# A minibinder for the Edwardsiella DUF861 domain-containing protein

The target was a DUF861 domain-containing protein from Edwardsiella.

Target sequence: MKILFLAWTTALFSLTGQAYAAPTSAEPLAILDKARSDMTLAQLDDWGDLSQLQATLLDGDGKIYGKYLINDPARRVDAGYFAVKQNKFSMTFPFSELATVLQGSVTLTNSATGERKTYHPGDSWIIRKGTPIVWETHSAEFVKYYFKVE

Starting binder sequence: SDGESMIRAIIQLIEQVMQNIAKELKENGDPELQEEYLDILLEFFNAVMDMSGGDPEGVIEFLRMLRQFGESLQ

Co-folded model of the target and the binder:
């Protein structure tokens, strides 16, 4: 515990030394918090096929849906909403991702370790770039709120 | 301020994820998992700082969230 906490404080000092700019002020977006909890697949855009993720479809229609809050290809980051219908696929994540489940349920299996967990609304994950995942949606629709970094 | 609103929404996602992960780490107690999550979280915070241009209020918020995360593990 203390050693890990010390590593955190060292990392904090490194972050504060990397970049500094004039402060900006912004009001909280409480409306976005509420909209995120109510977001449905029908409100999202057609993003085409799972092939965009270099995924192998195992079952289902392979269609993906989403809407960006941020899409910054120059920095190789994006965030927003992602949805699928009942689907199963495998992929090696080409990005690191934070996500919270908004609707439906999904089982993620780490193929390298055998670790397996089912996520429900309000549950979150962190996945490191390079992790081989088998994705299995159990609900008719699944929606997550995510942030990805390549 | 559209860009500021989007960055704030991402910070809120990070905070929610950190709260959920802290609960998992407290139940698991695995130091290697804790260090792995910290490494990944710092990658995401670095991305946020880069997008915000190093906004000092964003840095302070990040430090607050890390302190709360560390306290949650106790």
């Amino acid at each position: 515990m203390k050693i890990l906490f010390l590593a955190w404080t060292t990392a904090l000092f490194s972050l504060t030394g990397q970049a500094y700019a004039a402060p900006t002020s912004a009001e909280p977006l409480a409306i976005l918090d509420k909209a995120r909890s109510d977001m449905t697949l029908a409100q999202l855009d057609d993003w085409g096929d799972l092939s965009q993720l270099q995924a192998t479809l195992l079952d289902g229609d392979g269609k993906i849906y989403g809407k960006y809050l941020i899409n910054d290809p120059a920095r190789r980051v994006d965030a927003g909403y992602f949805a699928v219908k009942q689907n199963k696929f495998s992929m090696t994540f080409p990005f690191s991702e934070l996500a919270t489940v908004l609707q439906g349920s999904v089982t993620l299996t780490n193929s390298a370790t055998g670790e397996r967990k089912t996520y429900h609304p309000g549950d979150s994950w962190i996945i490191r770039k390079g992790t081989p995942i088998v994705w299995e949606t159990h609900s008719a629709e699944f929606v997550k709120y995510y942030f990805k970094v390549e | 301020s559209d860009g500021e609103s989007m960055i704030r929404a991402i910070i809120q996602l990070i905070e929610q994820v950190m709260q959920n992960i802290a609960k998992e780490l407290k139940e698991n107690g695995d130091p290697e998992l804790q260090e792995e999550y910290l490494d990944i979280l710092l990658e995401f915070f670095n991305a946020v700082m880069d997008m915000s241009g190093g906004d000092p209020e964003g840095v302070i918020e990040f430090l607050r969230m890390l302190r709360q995360f560390g306290e949650s593990l106790q």

Every structure and binding outcome here was computed, and none was measured.

## Binder helix 2 and the loop beyond it

In round 1, the binder bearing D55N was predicted to perform like the starting design, which remained the incumbent. Neither aspartate nor asparagine at this loop position kept a consistent contact with the target, so the charge probably mattered little. Elsewhere, binder Q34 came away from target L4.

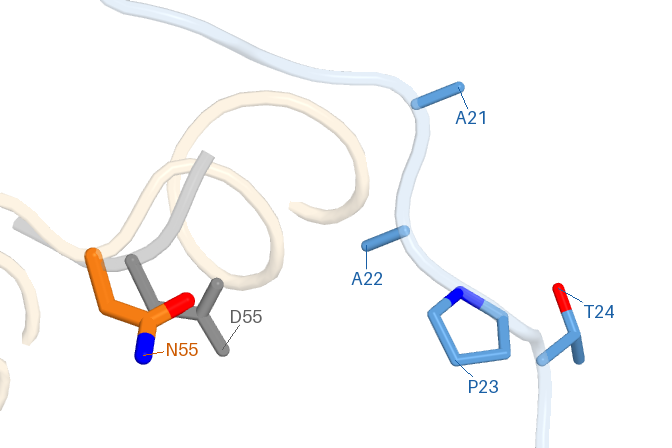
The D55N swap, with the old side chain in gray, the new one in orange, and target A21, A22, P23 and T24 in blue. Each close-up shows one of several predicted models, with close polar atoms joined by dashes; the text goes by what most predictions agree on, which may be fewer bonds.

When round 2 introduced F44K and V48L, what we saw was far looser predicted binding, and both were dropped. Binder F44 had lain across target S96, E97, L98, F147, K148 and V149, while binder V48, one turn along helix 2, also met target F147. The variant could not be placed reliably, so its contacts were unknown. Burying a lysine charge among those hydrophobic residues was a plausible cause, but crowding by the larger leucine could have contributed.

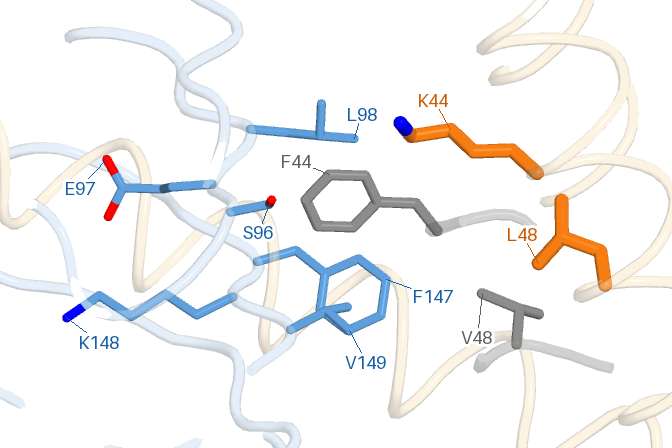
F44K and V48L laid onto the earlier design's pose, with target S96, E97, L98, F147, K148 and V149.

## Binder helix 1 and the ends of the other helices

With M6A engineered into the binder in round 3, the target was predicted to find it a tighter partner, and it became the incumbent. Alanine, early in helix 1, still rested against target L69 and I70 as methionine had, and binder L13 gained a contact with target L98. A methyl group seemed sufficient here, and removing the long, flexible side chain may have let the helix settle better.

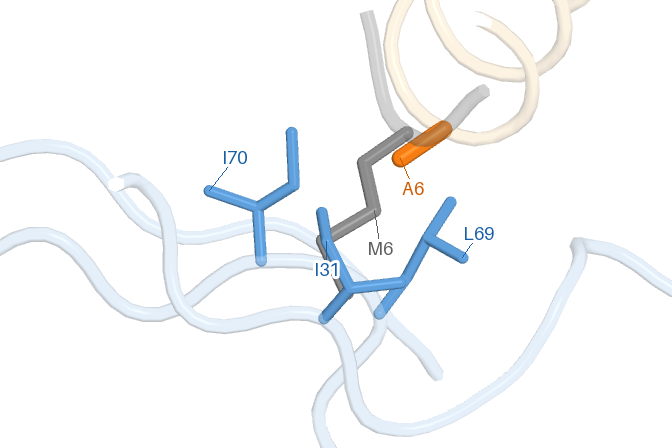
M6A beside target I31, L69 and I70.

In round 4, the binder bearing I21F was predicted to underperform the incumbent by a wide margin and was discarded. The helix 1 isoleucine had touched target I126, and phenylalanine reached both W125 and I126. However, binder L13 lost target L98, and the salt bridge from binder E36 to target R128 broke. The ring may have been too bulky to fit without disturbing contacts elsewhere.

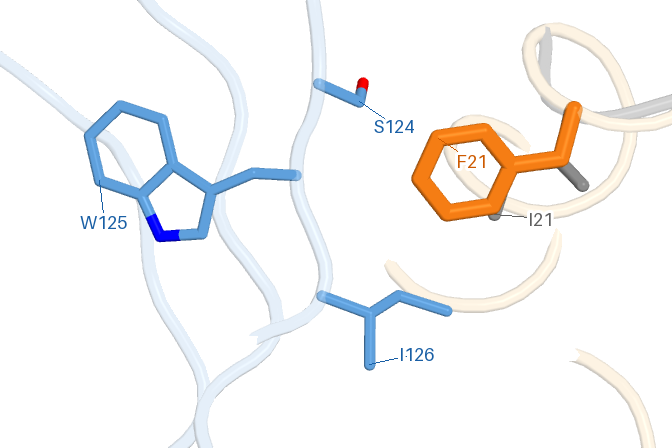
I21F with target S124, W125 and I126, the old binder laid onto the new pose.

Introducing S72E in round 5 gave steady predicted binding, and the incumbent stayed. Neither side chain at this position, late in helix 3, engaged the target consistently, so the added charge probably faced solvent. A contact between binder F62 and target L12 disappeared at no evident cost.

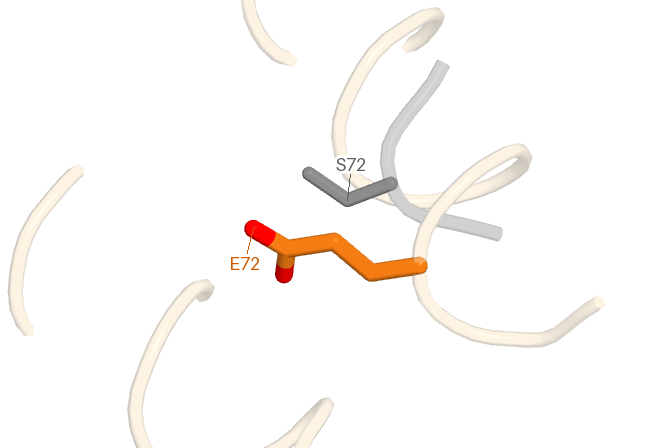
S72E, with no target residue near enough to draw.

Once A9F and Q34H were built in for round 6, the modelled target found the binder a looser partner, and neither swap was kept. In helix 1, A9 had grazed target L69, and F9 only brushed L32, L69 and Y145. In helix 2, H34 met target L4 just as Q34 had. Helix 3 gained contacts with target L15 and W8, but binder I14, I21 and V59 lost target F147, I126 and T16, respectively. The ring may have propped helix 1 away from the target's strands, though it was not tested alone.

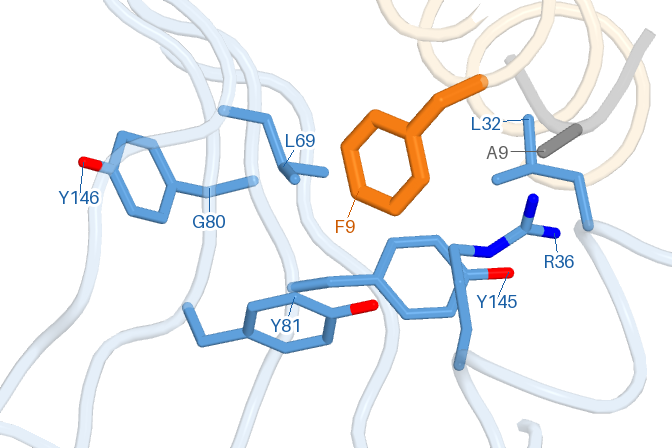
A9F among target L32, R36, L69, Y81, Y145 and Y146.

The round 7 binder, bearing I10F and S52V, underperformed the incumbent in the prediction and was set aside. F10 met the same target residues as I10, namely I70, A79 and F147, while position 52 in helix 2 had no regular partner in either form. The pose moved: helix 2 picked up target W8, A11 and A19, but binder A6 lost target L69 and I70, and binder L13 lost target L98. This suggested limited room at position 10, although a cost from S52V could not be excluded.

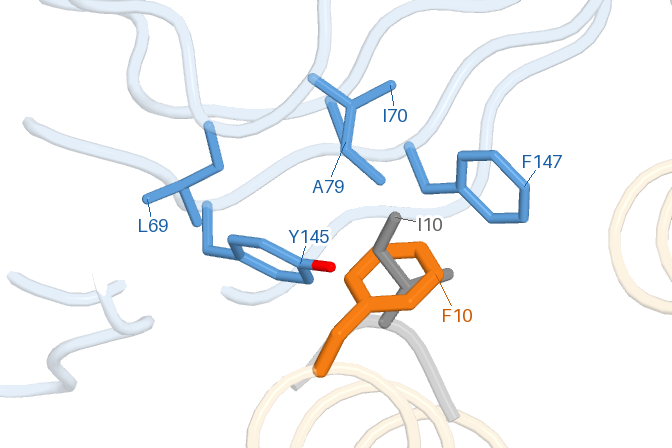
I10F with target L69, I70, A79, Y145 and F147.

## The surfaces around target V77 and W8

When M51L was introduced in round 8, predicted binding held steady, so methionine stayed. Both side chains, late in helix 2, sat against target I70, V77 and F147, and leucine also reached D72. Binder A47 and D50 gained contacts with target F147 and R75, respectively. Either aliphatic-like side chain apparently covered this hydrophobic patch adequately, and the extra contacts brought no clear benefit.

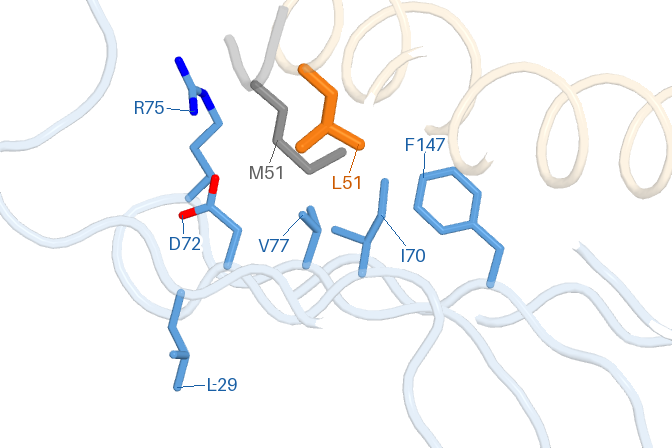
M51L with target L29, I70, D72, R75, V77 and F147.

With L38I and N46E engineered into helix 2 in round 9, the target was expected to find the binder an essentially unchanged partner, and the incumbent stood. Binder position 38 traded target W8 for L4, and position 46 gave up a glancing contact with target L15. The pose shifted, and binder F62 left target L12. Contacts along the target's N-terminal helix thus seemed fairly interchangeable.

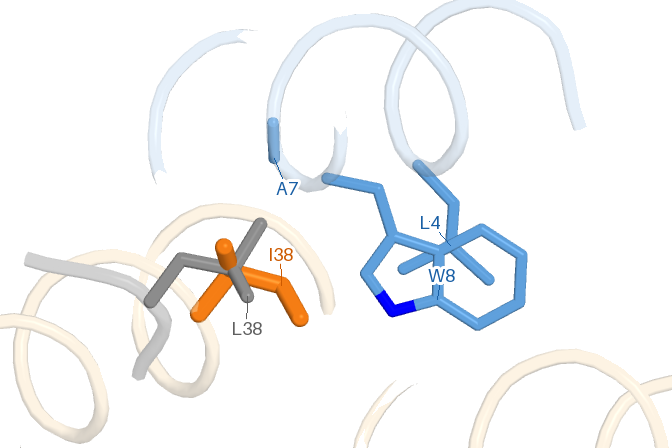
L38I beside target L4, A7 and W8.

In round 10, the binder bearing L38F and Q74F was computed to underperform the incumbent, and both swaps were dropped. F38 kept target W8 and added A11, while the binder's C-terminal residue moved from target M1 to F5. Binder L63 and L73 gained target L15 and W8, whereas binder V59 and F62 lost target T16 and L12. These exchanges did not explain the decline or show which phenylalanine was responsible.

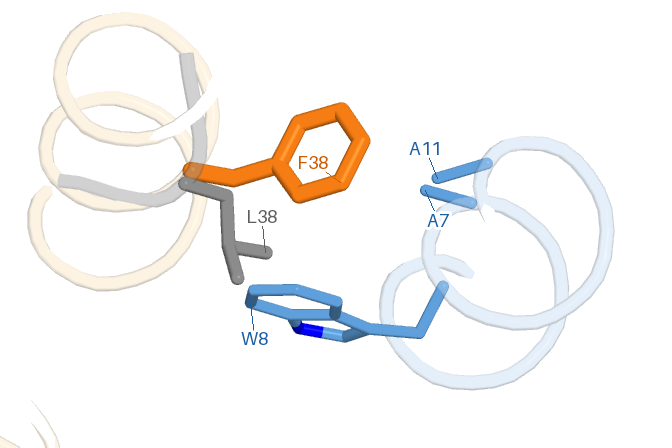
L38F beside target A7, W8 and A11.

On introducing M18V in round 11, we saw looser predicted binding, and methionine was retained. From helix 1, M18 had reached target W8, but valine found no lasting partner. Binder L13 also lost target L98, and binder F62 lost target L12. Valine was probably too short to reach the tryptophan, and its beta-branched shape generally suits a helix less well.

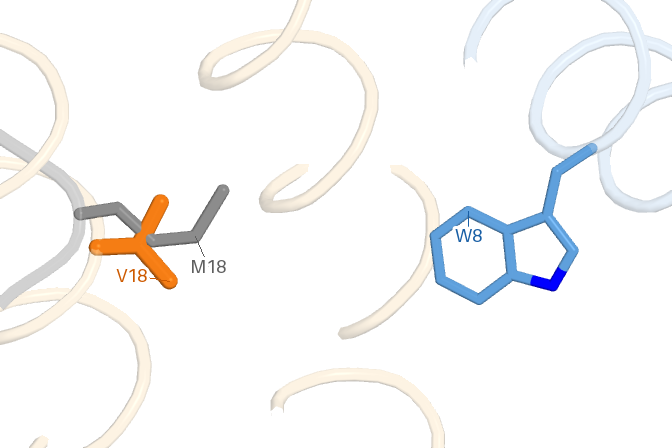
M18V with target W8.

## Along the target's strands

Given Q16N and A47V in round 12, the target found the binder much the same partner in the model, so neither was carried forward. In helix 1, Q16 had rested on target T100, whereas the shorter asparagine only skimmed T100 and S124. In helix 2, V47 kept target V149 and added V77. Target L98 gained binder L41 but lost binder L13 and I14, and the hydrogen bond from binder E43 to target S96 disappeared. Gains and losses may have cancelled.

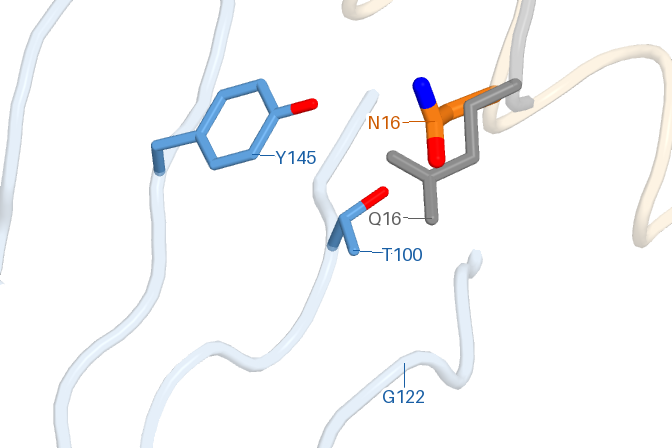
Q16N with target T100, G122 and Y145.

The binder bearing D2E in round 13 was predicted to perform like the incumbent, which stayed in place. The swap lengthened an acidic side chain at the start of helix 1, and neither version held on to the target. With the charge preserved, there was probably little for the target to sense.

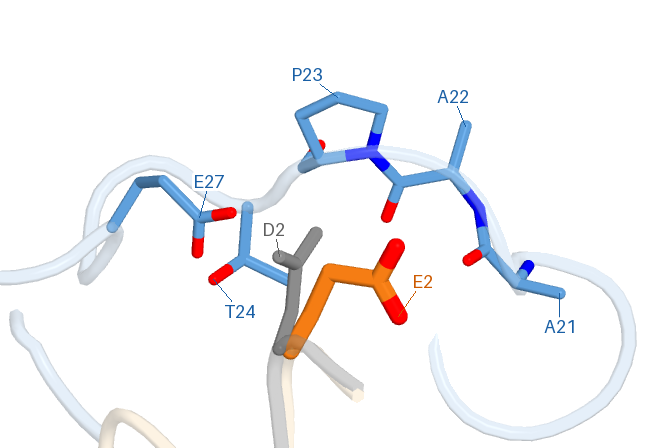
D2E with target A21, A22, P23, T24 and E27, the old binder laid onto the new pose.

When round 14 introduced I40L, we saw tighter predicted binding, and the variant became the incumbent. The helix 2 isoleucine had leaned on target I126 and R128; leucine kept both and added I127. Binder L38, L42 and R67 gained target A7, A11 and W8, while binder V59 and F62 lost target T16 and L12. Leucine branches farther from the backbone, which may have improved both its fit against this strand and the stability of the helix.

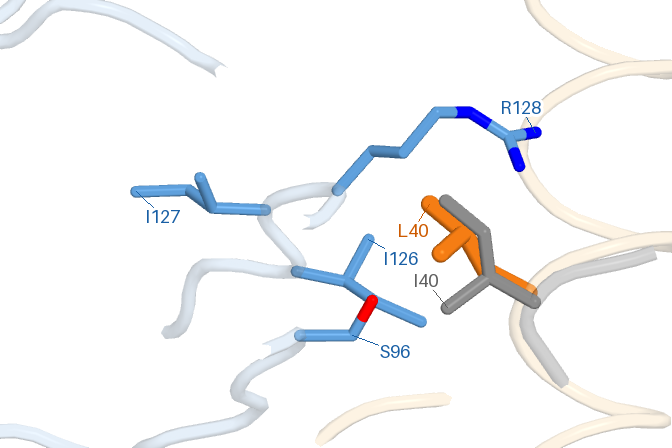
I40L with target S96, I126, I127 and R128.

With G3R and M49I engineered in for round 15, the target was predicted to find the binder a tighter partner, and both swaps joined the incumbent. G3, near the start of helix 1, had made no consistent contact. Arginine lay against target I70 and formed a salt bridge with D72, although it also approached the like charge of target R75. Position 49 in helix 2 had no stable partner before or after.

The pose shifted, bringing binder A9 to target R36 and binder L38 to target F5, and adding a backbone hydrogen bond between binder D50 and target R75. Losses included binder I10 on target I70 and binder L40 on target I127. The new salt bridge was an appealing explanation, but neither swap was tested separately.

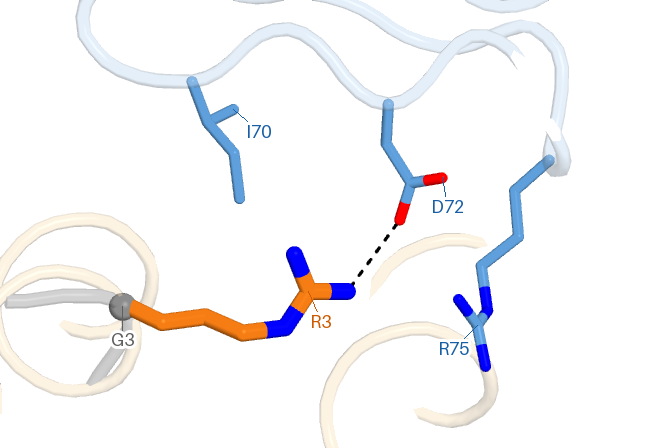
G3R with target I70, D72 and R75, the old binder laid onto the new pose.

In round 16, the binder bearing Q12E and F44L was predicted to underperform the incumbent and was discarded. In helix 1, Q12 had lightly touched target I31, L32, D33 and R36; glutamate kept none of these, perhaps repelled by D33. L44 retained the phenylalanine's partners except target E97. As the pose moved, binder E43 gained a salt bridge with target R128, but binder A9, I14 and L38 lost target R36, F147 and F5. Leucine may have filled the site less fully than the ring, though either swap could have caused the decline.

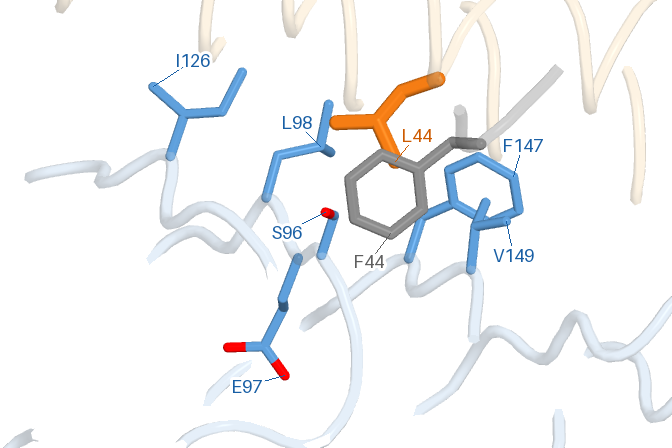
F44L with target S96, E97, L98, I126, F147 and V149.

## Binder helix 3

Introducing L63E in round 17 left predicted binding steady, and the swap was not kept. Leucine had only grazed target L12 and L15, while glutamate lay against L12, presumably through its methylene groups. The pose shifted, and binder A9, L38 and L66 lost target R36, F5 and W8. The position may have been exposed enough to keep a charge in water.

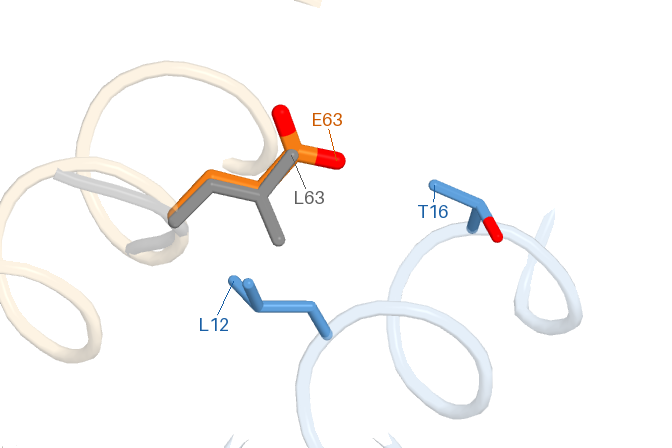
L63E with target L12 and T16, the old binder laid onto the new pose.

## The whole interface

The best design came from round 15 and carried G3R, M6A, I40L and M49I. It was predicted to bind far better than the starting design.

Final binder sequence: SDRESAIRAIIQLIEQVMQNIAKELKENGDPELQEEYLDLLLEFFNAVIDMSGGDPEGVIEFLRMLRQFGESLQ

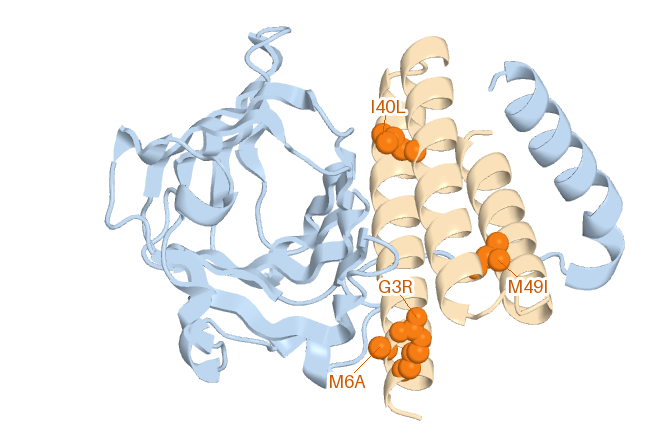
The final complex, with the target in pale blue, the binder in pale orange, and side chains that differ from the start as orange spheres.

The predictions favored a binder that covered the hydrophobic strand surface around target L98, I126, F147 and V149. Binder I10, L13, I14, V17 and I21 supplied aliphatic side chains from helix 1, joined by Y37, L40, L41, F44, A47, V48 and M51 from helix 2. The clearest preferences, each from a lone swap, were alanine over methionine at position 6, methionine over valine at 18, isoleucine over phenylalanine at 21, and leucine over isoleucine at 40. Position 51 accepted methionine or leucine.

Around that core, the favored design paired binder R3, E36 and D50 with the opposite charges of target D72, R128 and R75, while binder N20 hydrogen-bonded to target G122 and S124. Binder positions 2, 55, 63 and 72 tolerated the polar swaps tried.

The predictions argued against adding aromatic bulk, since every variant with a new phenylalanine, at 9, 10, 21, or 38 and 74, fared worse. They also favored keeping the existing ring at 44 over lysine or leucine. Of these warnings, only the one at position 21 rested on an isolated swap.